# A nanobody against a DUF3194 domain-containing protein

The target was a DUF3194 domain-containing protein from Candidatus Bathyarchaeota archaeon.

Target sequence: MEKSLPELTPERLEEICLLAEEAARNYVLSRFPAKRVENLNVIVETSVEEQLNITVEVELTLSPLMREADAKKVADEAVKHAFAEVEKYLRELK

Starting nanobody, numbered sequentially along the chain: DVQLQESGGGLVQAGGSLRLSCAASGSTLSSSLTGWWRQAPGKEREFVARIFPSGHTNLADSVKGRFTISIDSAENTLALQMNRLKPEDTAVYYCFALAGGDYWGQGTQVTVSS

The two are predicted to dock like this:
């Protein structure tokens, strides 16, 4: 029997959401100066049923001088980075 | 509007200590994810330490055992106690808060001489 849920308190879920948001935002801002970013919205949702489910959505709009494909590429990378940081966080809890 | 102001940077010899402070207005630091990042010349900004609303902390591997992060809720300030400083700790240190968005201080210079 796997004991995966006792360590996923409401406080832990909030920490996961905050960490994912921090990681995604800081990744984007490492690629672009803040003045080039017209909109950055990070939406993180968690749910725990039989296991932890996390979704991260990054909405990124850059200044008109930037290509739209660059915004999508960096947004996708930011999501992956957020998951990597969350995995590291969870691993270090034990 | 959230505003962050760092203080406490300076010049110190290797092995010494410094305490950085970050005063906040427009947000309650204890209810936000807050932390410290640093940037050395010619390098990317890197994570140093963070503290969650729960009080749980994370530190970068390079500073574990030497740095401590804390919040004074009464004064609404974030602190970074830096002990056993090394030349590689030389950087501009930035206070950060995630309070409905990302907010950064102006930075404070820490210089560690050998």

All structures, and every verdict on whether a change strengthened, weakened or preserved binding, came from computation rather than measurement.

## The CDR2 and CDR3 loops

Step 1 made S54K/D102L in the binder. Ser54, in CDR2, had touched target Glu11 and hydrogen-bonded to Glu15, while Asp102, in CDR3, had formed a salt bridge with target Arg25 and touched Leu29. The pair seemed to enhance predicted affinity greatly, and became the incumbent. Lys54 lay against target Glu11, Leu102 against Arg25 and Asn26, and binder Trp104 reached target Leu29. Lysine plausibly suited its acidic surroundings and leucine the carbon-rich stem of Arg25, but neither mutation could be credited alone.

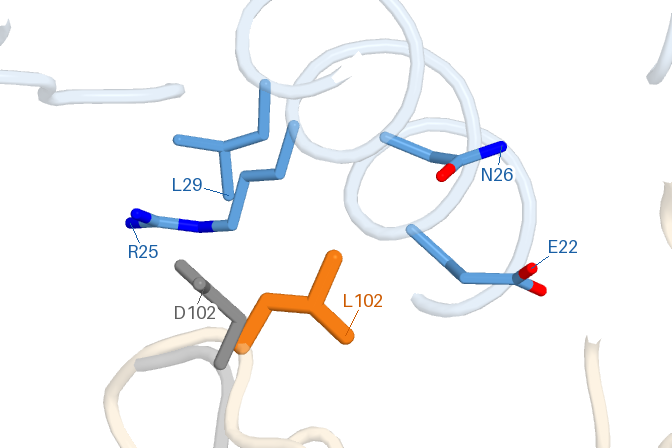
D102L near target Arg25, Asn26 and Leu29, with the old side chain gray, the new one orange and target residues blue. Each close-up shows one of several predicted models, with close polar atoms joined by dashes; only those that persist from model to model count as bonds in the text.

Step 2 tried K54N/G101Y. Binder Lys54 had rested on target Glu11, and Gly101, in CDR3, had only grazed target Arg25. Grafting these onto the incumbent sharply loosened its predicted grip. No reliable complex emerged, so lost positive charge and added bulk remained untested explanations.

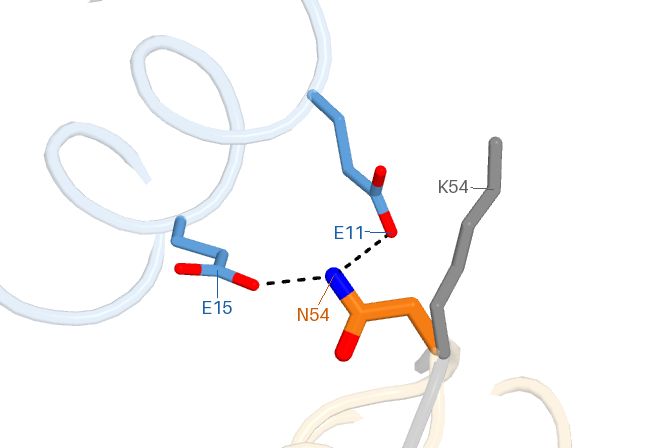
K54N beside target Glu11 and Glu15.

Step 3 introduced L98N/G101E in CDR3, where Leu98 had covered target Leu18 and Glu21 and Gly101 had skimmed Arg25. With these made, computed affinity was roughly preserved, and the incumbent stayed. The binder sat differently, with Asn98 touching target Leu18 and Glu101 finding no steady partner. The tie therefore said little about tolerance for either residue in the original pose.

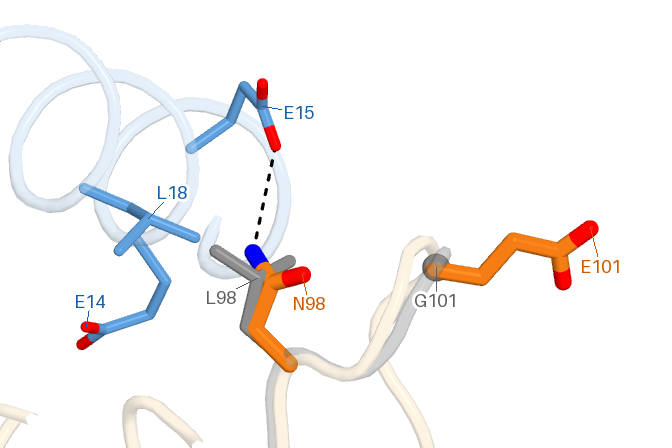
L98N/G101E near target Glu14, Glu15 and Leu18, with the old binder laid onto the new pose.

## Around target Leu18, Glu22 and Arg25

Step 4 combined L33Y/P53S/L102M. Binder Leu33, in CDR1, had contacted target Leu18 and Glu22; Pro53, in CDR2, had met Leu18; and Leu102 had met Arg25 and Asn26. Against the incumbent, the result was predicted to be a much poorer binder. Its placement was uncertain, but altering two nonpolar partners of target Leu18 may have spoiled the fit.

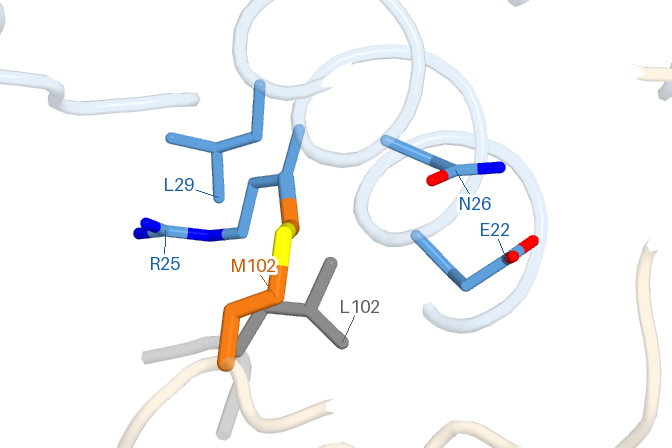
L102M near target Arg25, Asn26 and Leu29.

Step 5 made L98V/G101P, replacing the binder's leucine on target Leu18 and Glu21 and its glycine near Arg25. This seemed to diminish predicted affinity severely, and no dependable pose was found. Valine has less reach than leucine and proline restricts the backbone, so either might have disturbed CDR3.

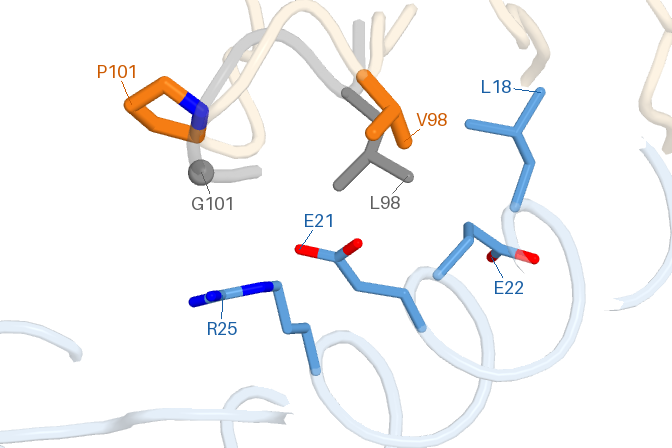
L98V/G101P near target Leu18, Glu21 and Arg25.

Step 6 tried N58R/L102S. Binder Asn58, in CDR2, had brushed target Tyr89, and Leu102 had lain along target Arg25 and Asn26. Adding the pair loosened the incumbent's modelled grip. Arg58 settled against target Tyr89, while Ser102 hydrogen-bonded to Asn26 but left Arg25. Binder Phe96 gained contact with target Asn26, and Trp104 lost Leu29. A small polar residue may have been a poor exchange for leucine's surface, though the two mutations were not separated.

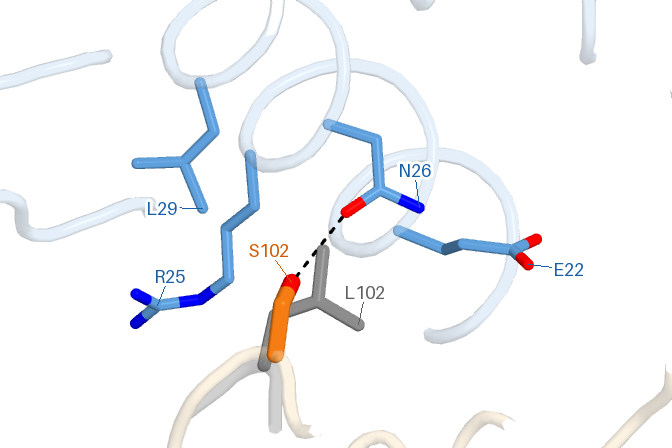
L102S near target Arg25, Asn26 and Leu29.

Step 7 brought together L33K/L98T/L102W. These three binder leucines had lined the target helix: Leu33 at Leu18 and Glu22, Leu98 at Leu18 and Glu21, and Leu102 at Arg25 and Asn26. With all three replaced, predicted affinity fell steeply. The variant could not be placed reliably, perhaps because so much of its nonpolar face had been reshaped.

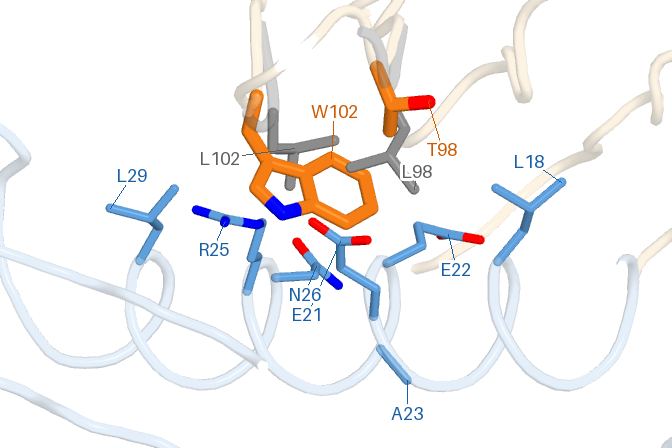
L102W and L98T near target Leu18, Glu21, Arg25 and Asn26, overlaid on the earlier pose.

Step 8 made L33R/R50Q/P53S. Binder Leu33 and Pro53 had shared target Leu18, with Leu33 also meeting Glu22. Arg50, in CDR2, had touched target Leu19 and formed a salt bridge with Glu22. The variant was predicted to bind far more poorly than the incumbent and had no trustworthy pose. Moving the arginine to position 33 apparently did not make up for the altered packing.

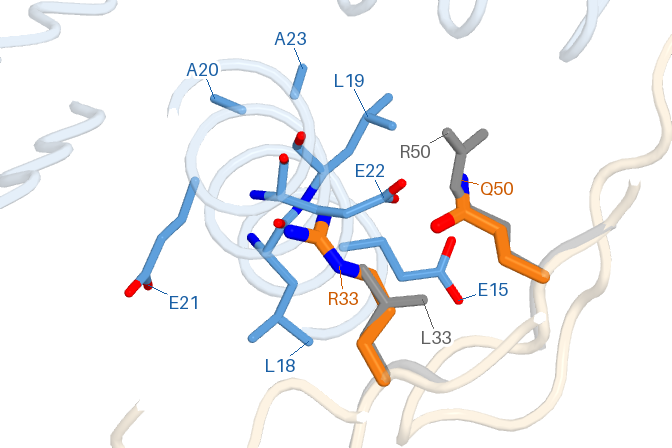
L33R and R50Q near target Leu18, Leu19 and Glu22, overlaid on the earlier pose.

## CDR1, CDR2 and the start of the target helix

Step 9 tried L33Q/K54R, changing the binder's leucine on target Leu18 and Glu22 and its lysine on Glu11. The pair seemed to cut predicted affinity heavily, leaving the binding geometry unresolved. Since arginine kept the positive charge, suspicion fell more on the polar glutamine beside target Leu18, without proof.

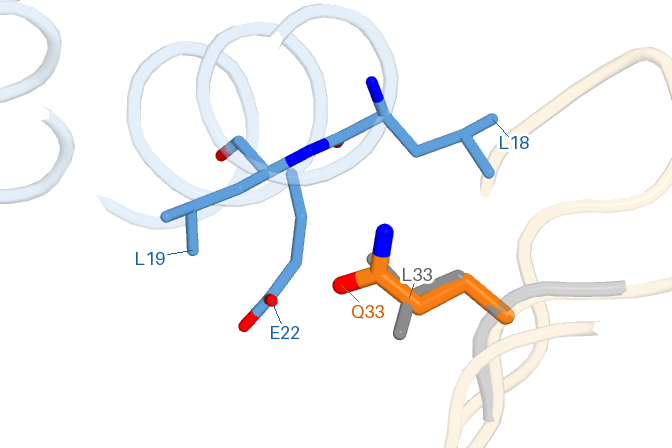
L33Q near target Leu18, Leu19 and Glu22, overlaid on the earlier pose.

Step 10 introduced K54D/G101H, where binder Lys54 had contacted target Glu11 and Gly101 had lain at the edge of Arg25. Grafting these on greatly weakened the incumbent's computed grip. No convincing complex formed. Aspartate could have been repelled by target Glu11 and Glu15, although the histidine may also have contributed.

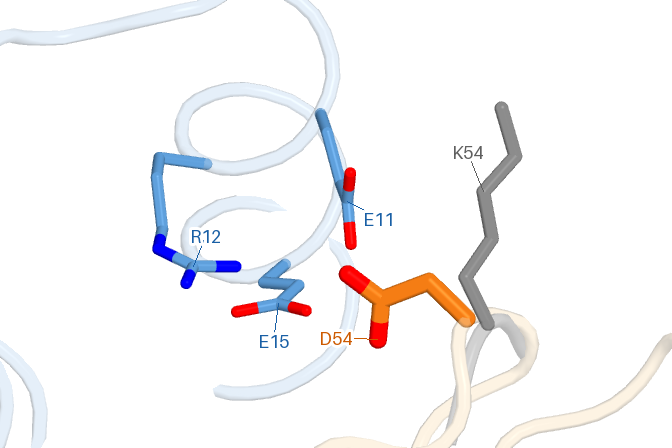
K54D near target Glu11, Arg12 and Glu15, overlaid on the earlier pose.

Step 11 combined L33Y/F52L/K54G. Binder Leu33 had touched target Leu18 and Glu22; Phe52, in CDR2, had spanned Glu15, Leu19 and Tyr89; and Lys54 had met Glu11. With these changes, predicted affinity dropped a long way and the pose became uncertain. One possibility was that leucine could not cover the surface that the phenylalanine ring had.

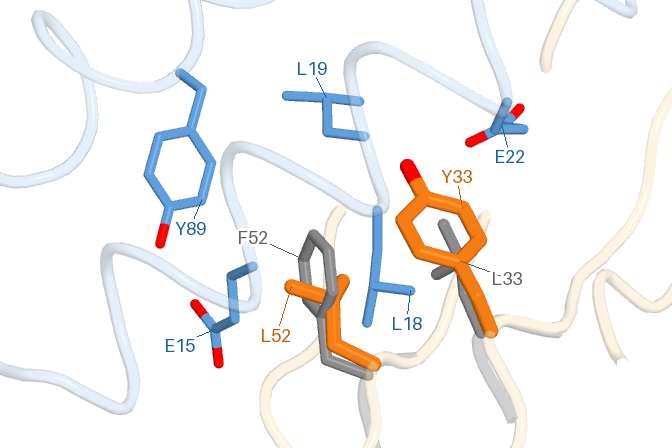
L33Y and F52L near target Leu18, Leu19, Glu22 and Tyr89, overlaid on the earlier pose.

Step 12 made L33N/F52S/L102F. Binder Leu33 had rested on target Leu18 and Glu22, Phe52 on Glu15, Leu19 and Tyr89, and Leu102 on Arg25 and Asn26. The outcome was a far poorer predicted binder, with no credible placement. Two small polar side chains probably left the target's Leu18 and Leu19 poorly covered.

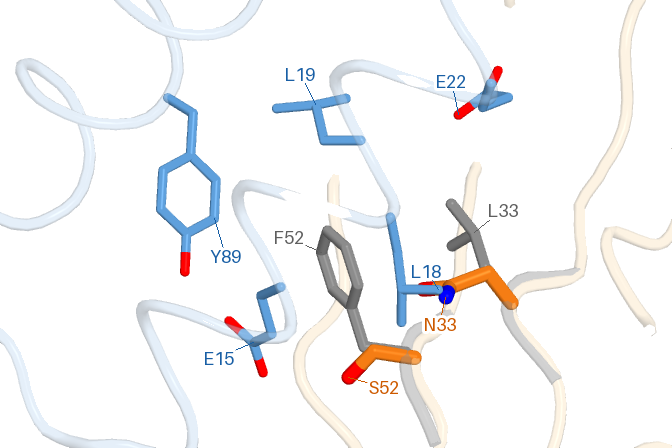
L33N and F52S near target Leu18, Leu19 and Tyr89, overlaid on the earlier pose.

Step 13 tried L33I/K54S/L102D, swapping the binder's leucine on target Leu18 and Glu22 for its isomer and restoring the starting residues opposite Glu11 and Arg25. This seemed to lower predicted affinity drastically, and no pose could be trusted. Undoing step 1 could account for the loss, so isoleucine's own effect remained unknown.

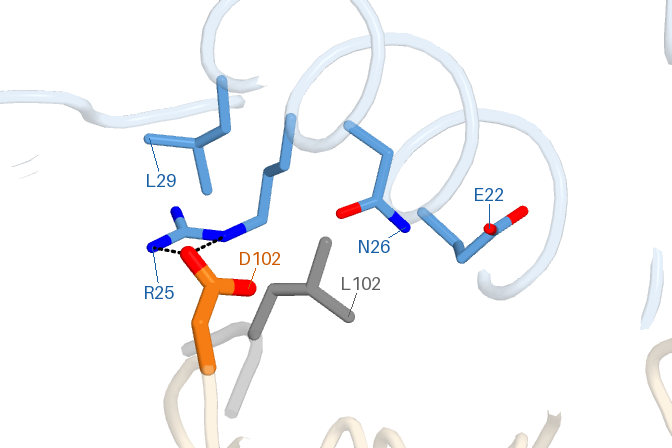
L102D near target Arg25, Asn26 and Leu29.

## Target Tyr89, Glu92 and the CDR3 edge

Step 14 introduced R50H/N58R/F96Y. Binder Arg50 had touched target Leu19 and paired with Glu22, Asn58 had grazed Tyr89, and Phe96, in CDR3, had lain against Glu22. Grafting the three onto the incumbent improved its predicted grip, and this variant took its place.

Arg58 lay on target Tyr89 and formed a salt bridge with Glu92, while binder Asp61 no longer sat close to that like charge. His50 gave up the Glu22 salt bridge and only skimmed target Leu19, and Tyr96 stayed on Glu22. Binder Phe52 gained target Leu18, whereas His56 lost Tyr89 and Trp104 lost Leu29. Better charge matching at Glu92 was a plausible cause, but Arg58 had also appeared in the weaker step 6 variant and was never tested alone.

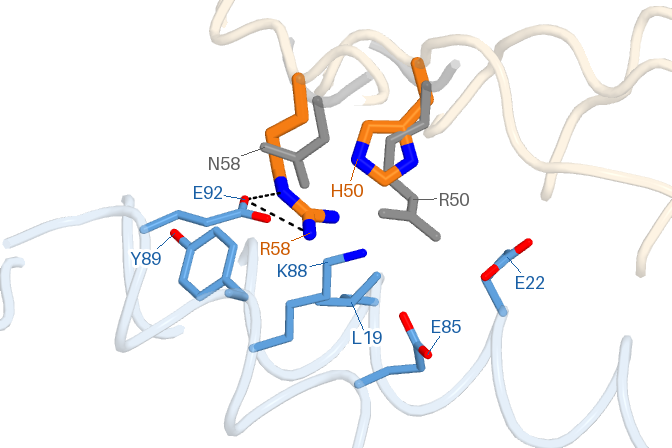
N58R and R50H near target Leu19, Glu22, Tyr89 and Glu92.

Step 15 made L98Y/L102Q. In the new incumbent, Leu98 had covered target Leu18, Glu21 and Glu22, and Leu102 had covered Arg25, Asn26 and Leu29. With both replaced, computed affinity slid far. Tyr98 hydrogen-bonded to target Glu21 and Arg25 but left Leu18 and Glu22, and Gln102 retained only Asn26, with a hydrogen bond. Binder Phe52 lost target Leu18, and framework Arg45 lost its hydrogen bond to Asn26. Arg58 gained a salt bridge to target Glu85 but neared the positive Lys88, and Asp61 again approached Glu92. The new polar bonds apparently did not repay the lost packing and added repulsion.

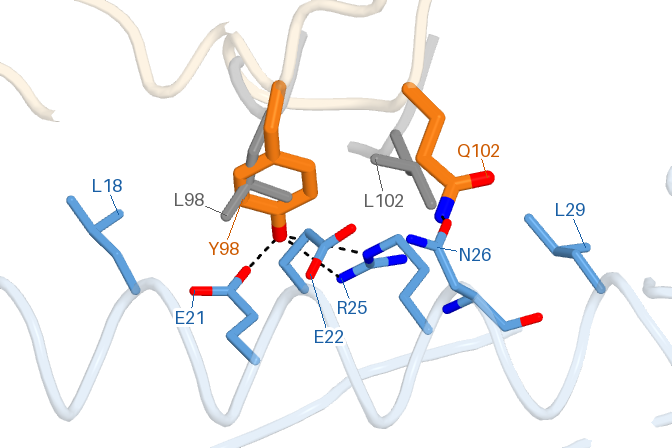
L98Y/L102Q near target Leu18, Glu21, Arg25 and Asn26.

Step 16 tried R58S/G101D/L102Y. Binder Arg58 had engaged target Tyr89 and Glu92, Gly101 had brushed Arg25, and Leu102 had met Arg25, Asn26 and Leu29. Against the incumbent, this was predicted to be a poorer binder. Ser58 had no steady contact, and Asp101 only grazed target Arg25. Tyr102 kept Arg25 and Leu29 and hydrogen-bonded to Asn26, while binder Arg45 lost its bond there. Binder His50 and Tyr96 gained hydrogen bonds to target Glu22, which perhaps could not offset losing Arg58's contacts.

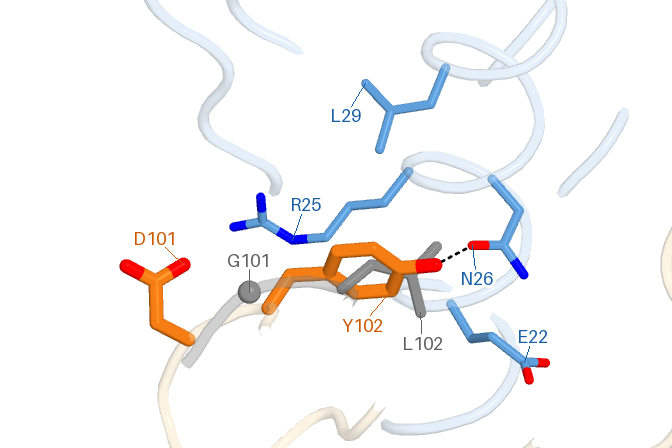
L102Y and G101D near target Arg25, Asn26 and Leu29.

## The middle of the interface

Step 17 combined F52L/Y96L/L98Y. Binder Phe52 had touched target Glu15, Leu18, Leu19 and Tyr89, Tyr96 had touched Glu22, and Leu98 had touched Leu18, Glu21 and Glu22. The set seemed to reduce predicted affinity severely, with no reliable pose. Shrinking two rings while enlarging a leucine may have upset the fit against the helix.

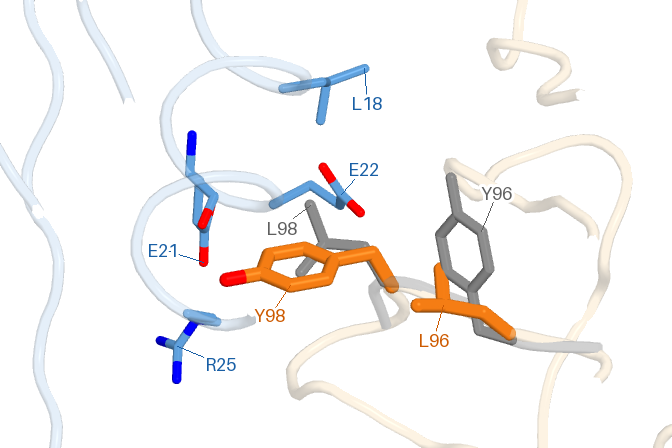
L98Y and Y96L near target Leu18, Glu21 and Glu22, overlaid on the earlier pose.

Step 18 made L33Y/F52L. Both binder residues had contacted target Leu18, with Leu33 also on Glu22 and Phe52 on Glu15, Leu19 and Tyr89. Adding the pair greatly loosened the modelled grip and left the placement unresolved. This echoed step 11 with Lys54 retained, suggesting that at least one of these two swaps was poorly tolerated.

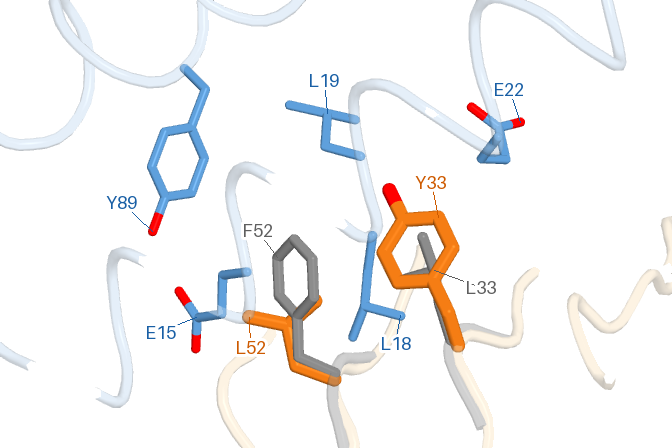
L33Y/F52L near target Leu18, Leu19, Glu22 and Tyr89, overlaid on the earlier pose.

Step 19 tried H50S/L98Y. Binder His50 had made only glancing contact with target Leu19, while Leu98 had rested on Leu18, Glu21 and Glu22. With these made, predicted affinity fell sharply, and no dependable complex appeared. Tyr98 had now featured in three much weaker variants, making it the likelier cause, though it always came with other mutations.

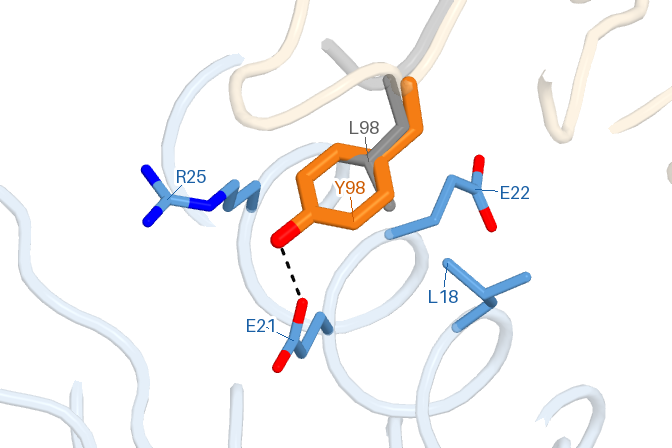
L98Y near target Leu18, Glu21, Glu22 and Arg25, overlaid on the earlier pose.

## The complex as a whole

The best design overall came from step 14 and carried R50H/S54K/N58R/F96Y/D102L. It was predicted to bind far better than the starting nanobody, with a confidently modelled interface.

Its sequence: DVQLQESGGGLVQAGGSLRLSCAASGSTLSSSLTGWWRQAPGKEREFVAHIFPKGHTRLADSVKGRFTISIDSAENTLALQMNRLKPEDTAVYYCYALAGGLYWGQGTQVTVSS

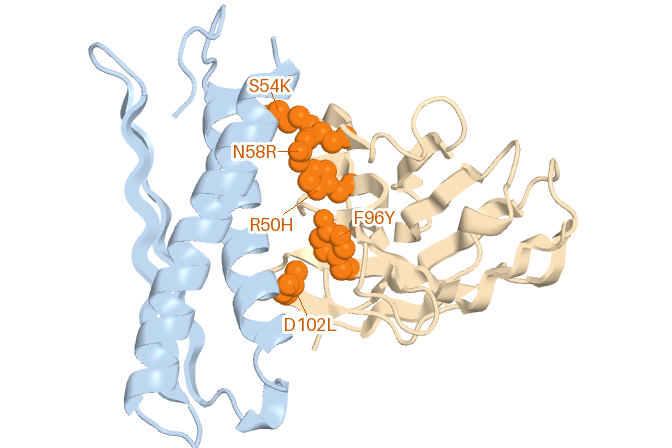
The final complex, with the target pale blue, the binder pale orange and side chains that differ from the start as orange spheres.

The predictions favored a nonpolar center on target Leu18 and Leu19, supplied by binder Leu33, Phe52, Pro53 and Leu98. Beside it, binder Tyr96 lay on target Glu22, and Leu102 covered Arg25, Asn26 and Leu29, with framework Trp37 and Arg45 also meeting Asn26.

At the acidic edges, the predictions favored long, positive side chains. Binder Lys54 touched target Glu11 and formed a salt bridge with Glu14, while Arg58 lay on Tyr89 and paired with Glu92. Binder His56 hydrogen-bonded to target Glu15. The starting salt bridges to target Glu22 and Arg25 were both absent from the best design.

The predictions argued against replacing binder Leu33 or Phe52, putting tyrosine at 98, removing the positive charge at 54, or trading the packing of Leu102 for hydrogen bonds. Because every step changed several residues, these preferences were inferred from combinations.